# Fitting a minibinder to a DUF427 domain-containing protein

How can a small protein grip a surface where aromatic rings lie among charged groups and backbone that needs hydrogen bonds? This site on a DUF427 domain-containing protein, built from strands and loops, poses that problem to a 75-residue minibinder.

Target sequence: MSRTQLIPGPDHPITVEPSTDSVTVTAGGTLVADTDKTLTLREASYPPVAYVPLAAVDPKVLQRSDTESYCPFKGSASYFDVVTDEGVIKDAAWTYEEPYDAVAPIAGHLAFYPDRVDISVDPAS

Starting binder: SLRDRVERIARNLGIEFLPIAGPDFIMLAIAARDVKRLERAIAKQRDLEISEMNHNPDPVRIGFKYNIFVRYVRR

Folding the sequences together gives this model.
């Protein structure tokens, strides 16, 4: 089954840029990520999304999920659960392991759902 | 047009959506609670079909995680 691919353009722009803003992700008192080396994905007029390097997250707090999904601009997505002392937060983060060319830099990064984990972004000084 | 027609169907059902038009389809991003209602309404249109449906990971707008692709039926 082929999946429809859409290419970003003037009607639906997408950019991915390095950021040195300090990003902290926590869940139920557990530190998930704390890094100042992320990517900021900006899509159309939507709020920006921080993409956190997988290497910046302790693998003990992540668990691979069977969930899959798809973005026509970015490709197939895989998911991680976040593991805390208080329980497992299902599908708390997504990742594009083989993103389409238009967003290629997000390979090897995670994005988190702000309604499932706590995300704090502090501007670089 | 296909876009205008499908968007009108969704609006008449009170479904919030984010549209993306392609060359021969219209995609609507909608909430999970609206998927079955939209599917049934499109199924009533003899010349329309849902050609693709997928779950979108991106929180473009909280709750709009399903992409529904609608096109004219090829005969």
């Amino acid at each position: 089954m082929s999946r429809t691919q859409l290419i970003p353009g003037p009607d639906h722009p997408i950019t991915v840029e390095p950021s040195t803003d300090s990003v902290t992700v926590t869940a139920g008192g557990t530190l998930v990520a704390d890094t100042d080396k992320t990517l900021t994905l900006r899509e159309a007029s939507y709020p920006p999304v921080a993409y956190v390097p997988l290497a910046a997250v302790d693998p003990k707090v992540l668990q691979r999920s069977d969930t899959e999904s798809y973005c026509p601009f970015k490709g197939s997505a895989s998911y991680f659960d976040v593991v805390t002392d208080e329980g497992v937060i299902k599908d708390a983060a997504w990742t594009y392991e083989e993103p389409y060319d238009a967003v290629a830099p997000i390979a090897g990064h995670l994005a988190f759902y702000p309604d499932r984990v706590d995300i704090s972004v502090d501007p670089a000084s | 047009s296909l876009r205008d027609r499908v968007e009108r169907i969704a609006r008449n059902l009170g479904i919030e959506f984010l549209p993306i038009a392609g060359p021969d389809f219209i995609m609507l991003a909608i909430a999970a609670r609206d998927v079955k209602r939209l599917e049934r309404a499109i199924a009533k249109q003899r010349d329309l079909e849902i050609s693709e449906m997928n779950h979108n990971p991106d929180p473009v707008r909280i709750g709009f995680k399903y992409n529904i692709f609608v096109r004219y039926v090829r005969r």

None of these binders has been made or assayed, so structures and outcomes alike are predictions. Each mutant is built from and compared with the template, meaning the best design so far.

## I62G

Problem: Binder I62, in strand 4, has no lasting contact with the target. Does removing its side chain matter?

Solution: Predicted affinity rises sharply, and this mutant becomes the template. Glycine makes no lasting contact either, though binder P59 now meets target V49. The contacts hardly explain so large a gain; added backbone freedom may contribute.

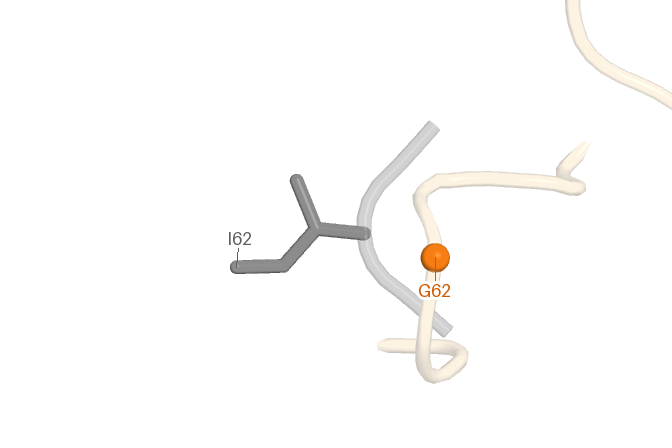
I62G, with the old binder overlaid on the new pose; close-ups show old side chains gray, new ones orange and any nearby target residues blue. Here and below, any dashes link polar atoms that lie close in one sampled model; only those that persist from model to model count as bonds in the text.

## R71Q

Problem: In strand 4, binder R71 hydrogen-bonds to target T4. Can glutamine take over?

Solution: The substitution is expected to reduce affinity and is dropped. Glutamine, perhaps too short, loses T4, and binder D58 loses its hydrogen bond to target W94.

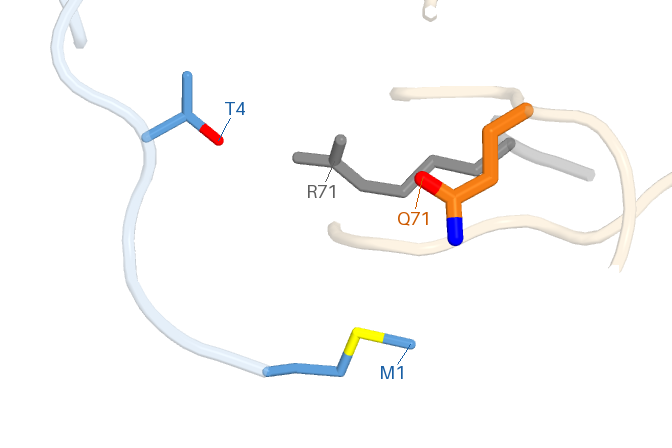
R71Q beside target M1 and T4.

## A29T

Problem: Binder A29, in strand 2, makes no consistent target contact. What does the larger threonine do?

Solution: Predicted affinity holds about level, so alanine stays. Binder M27 gains contact with target L6, but threonine itself remains unengaged, which may explain the indifference.

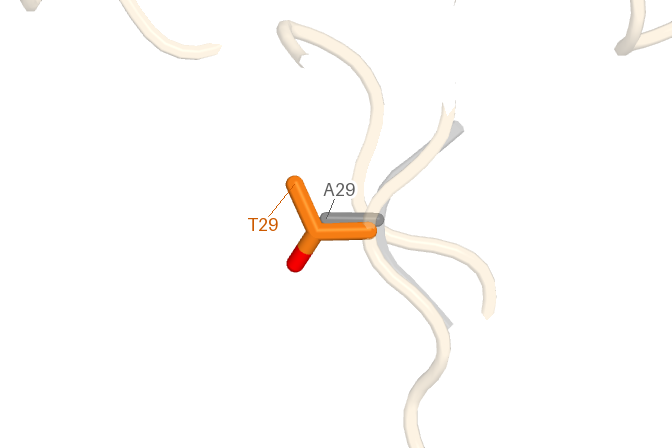
A29T, with no target residue near enough to draw.

## E52L and K65L

Problem: Binder E52, in strand 3, lies against target R3 and T4 and hydrogen-bonds to T4, including its backbone. Binder K65, in strand 4, grazes target Y113. What if both become leucine?

Solution: Together they are expected to enhance affinity, and both enter the template. L52 only brushes target S2 and T4, while L65 rests on target Y46. The binder shifts, bringing its L18, I20 and M27 against target Y46, H12 and L6 respectively, while its F25 and P57 lose some contacts. New nonpolar packing may outweigh the lost hydrogen bonds, but this mutant cannot apportion credit.

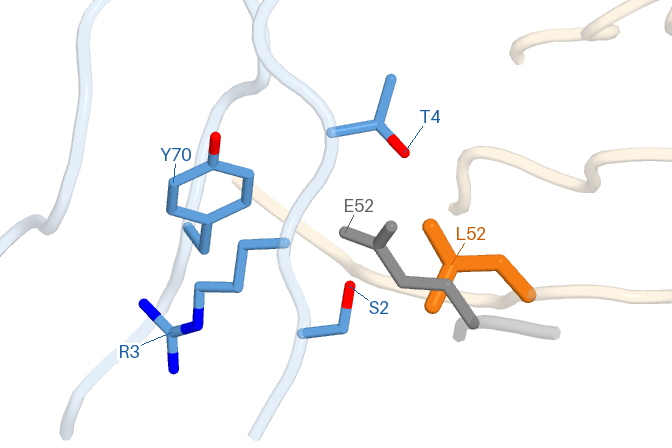
E52L among target S2, R3, T4 and Y70.

## L52Y

Problem: Binder L52 only skims target S2 and T4. How does a tyrosine ring compare?

Solution: Predicted affinity falls, and leucine stays. Tyrosine scarcely reaches target R3 and Y70, apparently adding bulk without a snug fit.

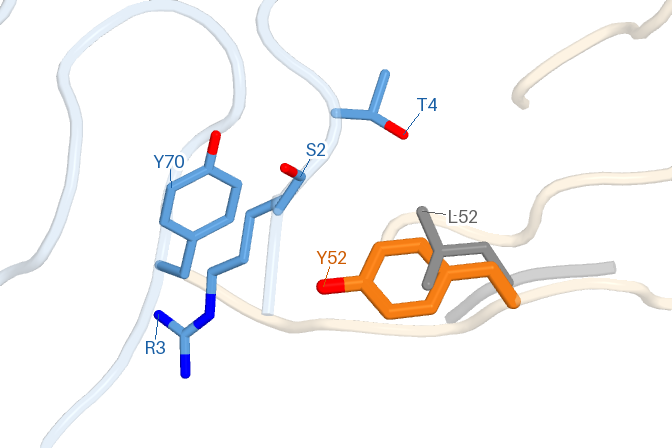
L52Y near target S2, R3, T4 and Y70.

## D58R

Problem: In this template, binder D58 of strand 3 lightly touches target Y113. What follows from reversing its charge?

Solution: A steep fall in predicted affinity rules the substitution out. The mutant cannot be placed reliably on the target. Crowding, or repulsion from nearby target R116, is a possible cause.

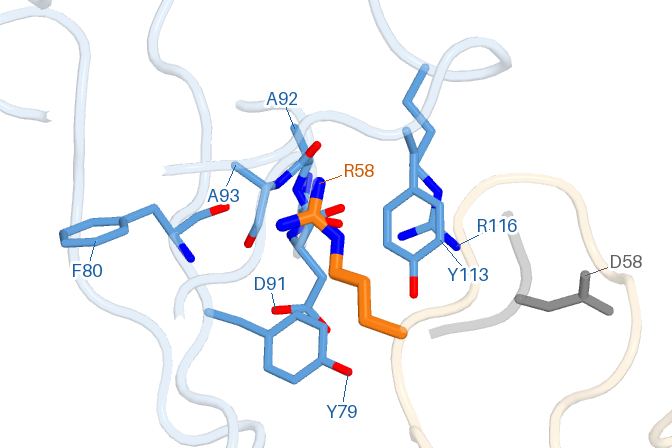
D58R overlaid on the template's pose, near target Y79, D91, Y113 and R116.

## G63I

Problem: The backbone of binder G63, in strand 4, hydrogen-bonds to target Y113. What does adding an isoleucine side chain do?

Solution: It is expected to reduce affinity greatly, so glycine remains. No dependable binding arrangement emerges. A branched side chain may obstruct the backbone's close approach to Y113.

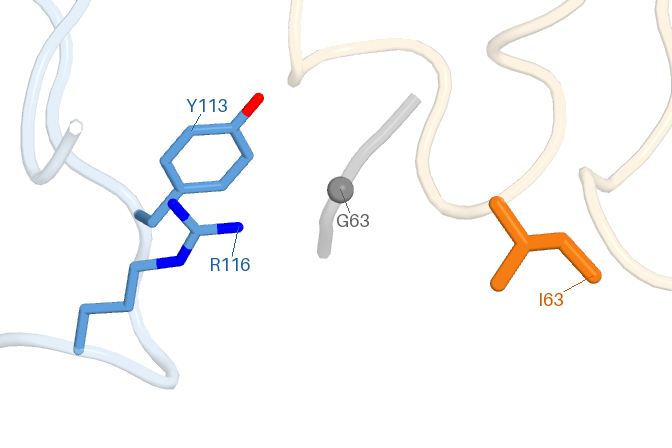
G63I overlaid on the template's pose, beside target Y113 and R116.

## P19S and L52I

Problem: Binder P19, in strand 1, has no stable target contact, and binder L52 grazes target S2 and T4. How do serine and isoleucine fare in their places?

Solution: Predicted affinity falls sharply, and neither is kept. The complex is too uncertain to read contacts from. Losing proline's rigidity, moving the branch at position 52, or both could be responsible.

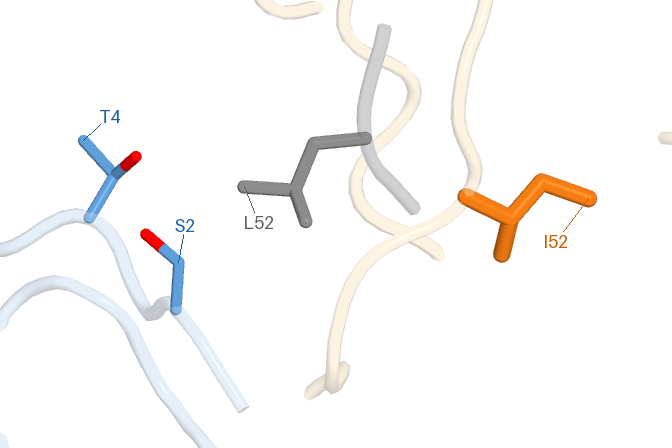
L52I overlaid on the template's pose, beside target S2 and T4.

## I20V

Problem: Binder I20, in strand 1, nestles against target L6, H12 and F73. What happens with one carbon fewer?

Solution: Predicted affinity rises, and valine joins the template. It keeps H12 and F73 while giving up L6. The smaller side chain may sit more comfortably against the two rings.

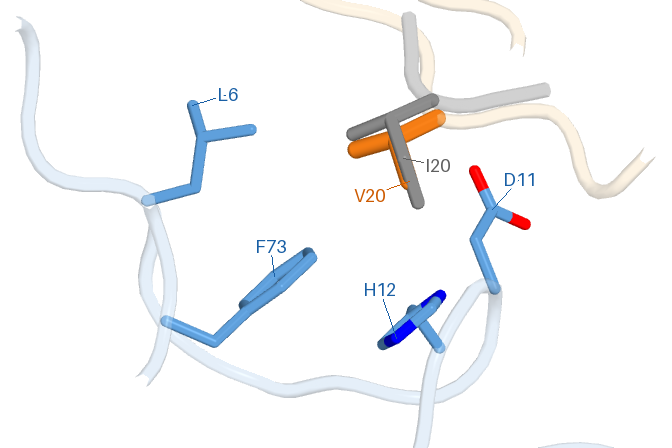
I20V with target L6, D11, H12 and F73.

## N56W and V60Y

Problem: Binder N56, in strand 3, contacts target C71, and the binder's loop residue V60 contacts target P47. Do aromatic rings suit these positions?

Solution: The pair is expected to reduce affinity severely and is set aside. The mutant has no well-defined placement. Either ring might be too bulky, but their effects cannot be separated.

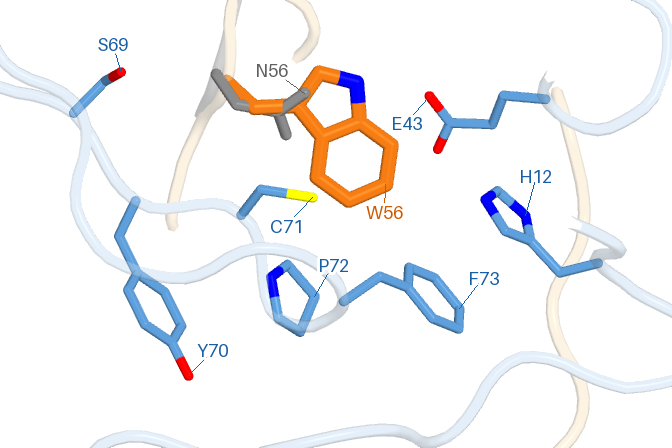
N56W amid target H12, E43, Y70, C71 and F73.

## L65K

Problem: Binder L65 leans on target Y46. What does restoring lysine do?

Solution: Predicted affinity falls a long way, so leucine is retained. No trustworthy complex results, but Y46 plausibly prefers a nonpolar neighbor. Earlier templates do dock with lysine, so the size of the penalty may depend on other positions, such as 52.

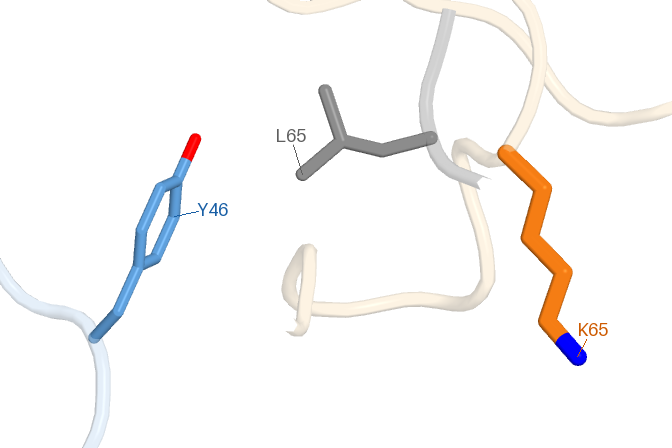
L65K next to target Y46.

## L52E

Problem: Binder L52 now sits against target S2 and T4. What does restoring glutamate do?

Solution: This reversal is expected to enhance affinity and is carried forward. E52 again contacts target R3 and hydrogen-bonds to T4 and its backbone, which leucine's side chain cannot do. Binder V20 and F69 also pick up target L6 and P72. The earlier paired gain therefore probably comes from K65L.

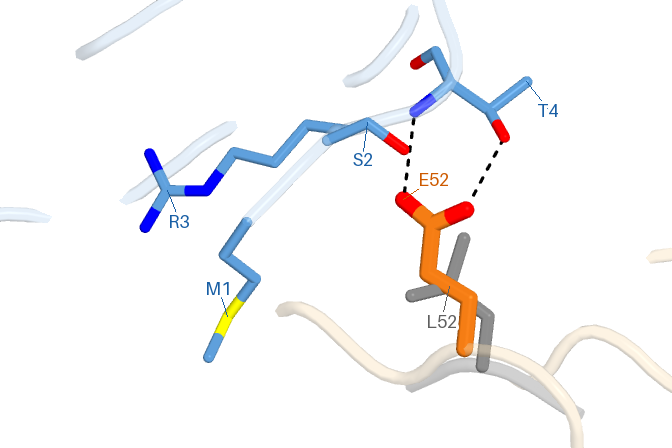
L52E alongside target M1, S2, R3 and T4.

## P57I

Problem: Binder P57, in strand 3, presses against target W94 and Y113. Can isoleucine play that part?

Solution: Predicted affinity falls steeply, and proline stays. Isoleucine touches both rings and target Y96, and its neighbors gain contacts, though binder E52 loses target R3 and binder N54 loses target P72. This exchange does not readily explain the drop; proline's constrained backbone may be what matters.

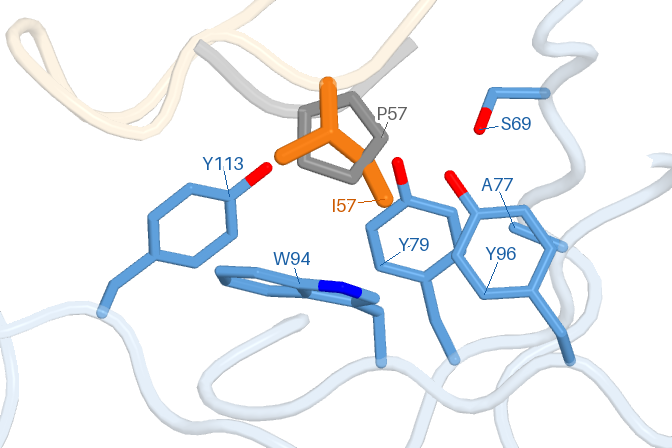
P57I facing target Y79, W94, Y96 and Y113.

## P59N

Problem: From a binder loop, P59 rests on target Y46. What changes with polar, more flexible asparagine?

Solution: A large loss of affinity is predicted, leaving the template unchanged. N59 still meets Y46, but the binder shifts and its H55 loses backbone pairing with target Y70. Despite new hydrogen bonds elsewhere, binder D58 ends up near the like-charged target E43. Proline probably helps hold the adjoining strand in register.

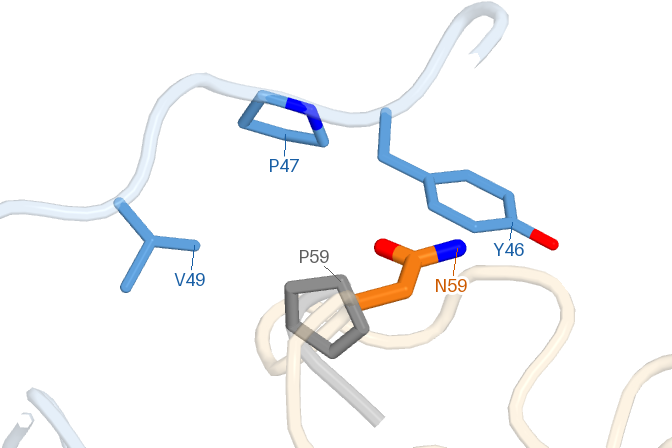
P59N with target Y46, P47 and V49.

## A29T on the current template

Problem: Binder A29 now brushes target Y46. Does threonine behave differently in this setting?

Solution: Predicted affinity hardly moves, and the substitution is not adopted. Threonine also just brushes Y46. Binder M27 gains target F73 while binder V60 loses Y46, changes that may cancel.

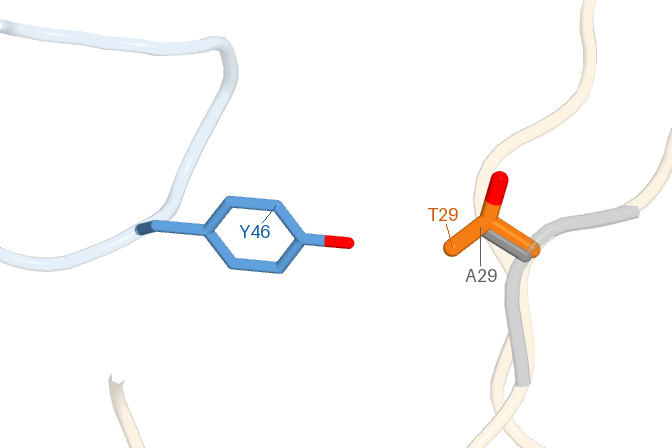
A29T beside target Y46.

## A29T and N56E

Problem: Binder A29 grazes target Y46, and binder N56 lies against target C71. What do threonine and glutamate do together?

Solution: Affinity is expected to stay about the same, so the template stands. T29 remains marginal. E56 keeps C71 and forms a salt bridge with target K74, but its closeness to the negative target E43 may offset that attraction.

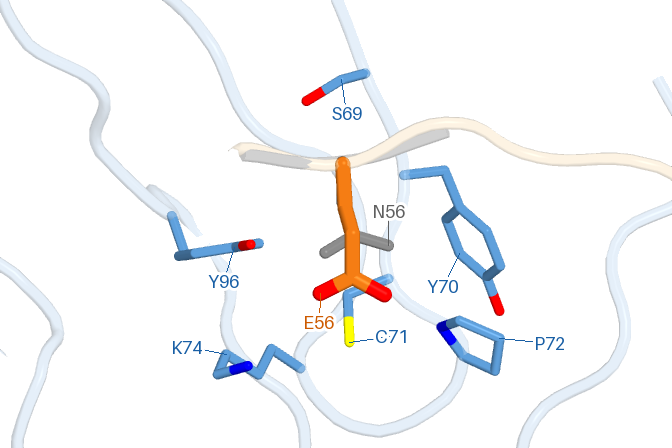
N56E in the double mutant, near target Y70, C71, P72 and K74.

## N56E

Problem: Binder N56 contacts target C71. What does glutamate do here by itself?

Solution: Predicted affinity is essentially unchanged, and asparagine stays. E56 again touches C71, pairs with target K74 and approaches target E43. This suggests a balance of charges, with little contribution from threonine in the double mutant.

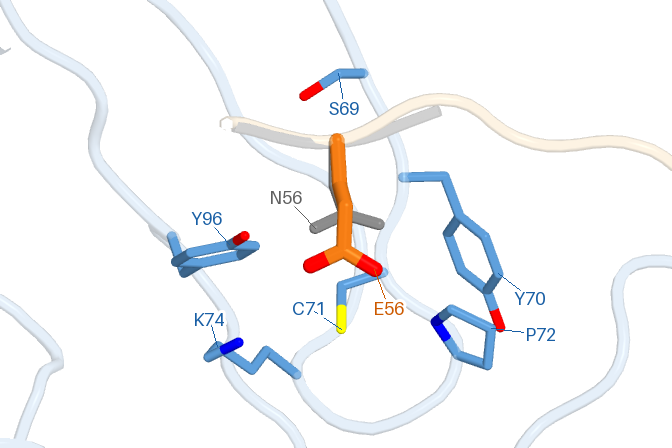
N56E alone, near target Y70, C71, P72 and K74.

## The resulting design

The best design of the series carries I20V, I62G and K65L, with glutamate back at position 52. Its predicted affinity is far above that of the starting binder, and its interface is modelled with confidence.

Final binder: SLRDRVERIARNLGIEFLPVAGPDFIMLAIAARDVKRLERAIAKQRDLEISEMNHNPDPVRGGFLYNIFVRYVRR

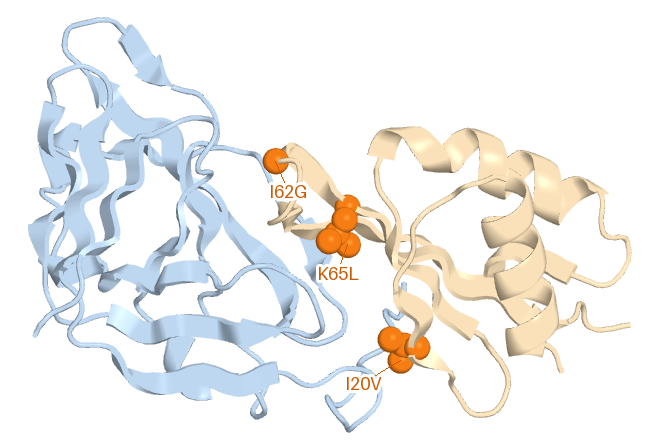
The final complex, with the target pale blue, the binder pale orange and side chains that differ from the start as orange spheres.

## What this target wants from a binder

The predictions favor compact nonpolar side chains against the target's rings. Binder L18, P59, V60 and L65 gather around target Y46, with leucine preferred to lysine at 65. Against target H12 and F73, valine suits position 20 better than isoleucine. Binder F25, M27 and F69 cover target L6.

They also favor well-placed hydrogen bonds: binder E52 with target T4, the backbone of binder H55 with that of target Y70, and the backbone of binder G63 with target Y113. Backbone shape appears to matter too, with proline preferred at binder positions 57 and 59 and glycine at 62 and 63.

In the binder, the predictions argue against arginine at 58, tyrosine at 52 and glutamine at 71, and against the pairs N56W with V60Y and P19S with L52I. Threonine at 29 offers no expected advantage, and neither does a salt bridge from position 56 that also brings like charges together.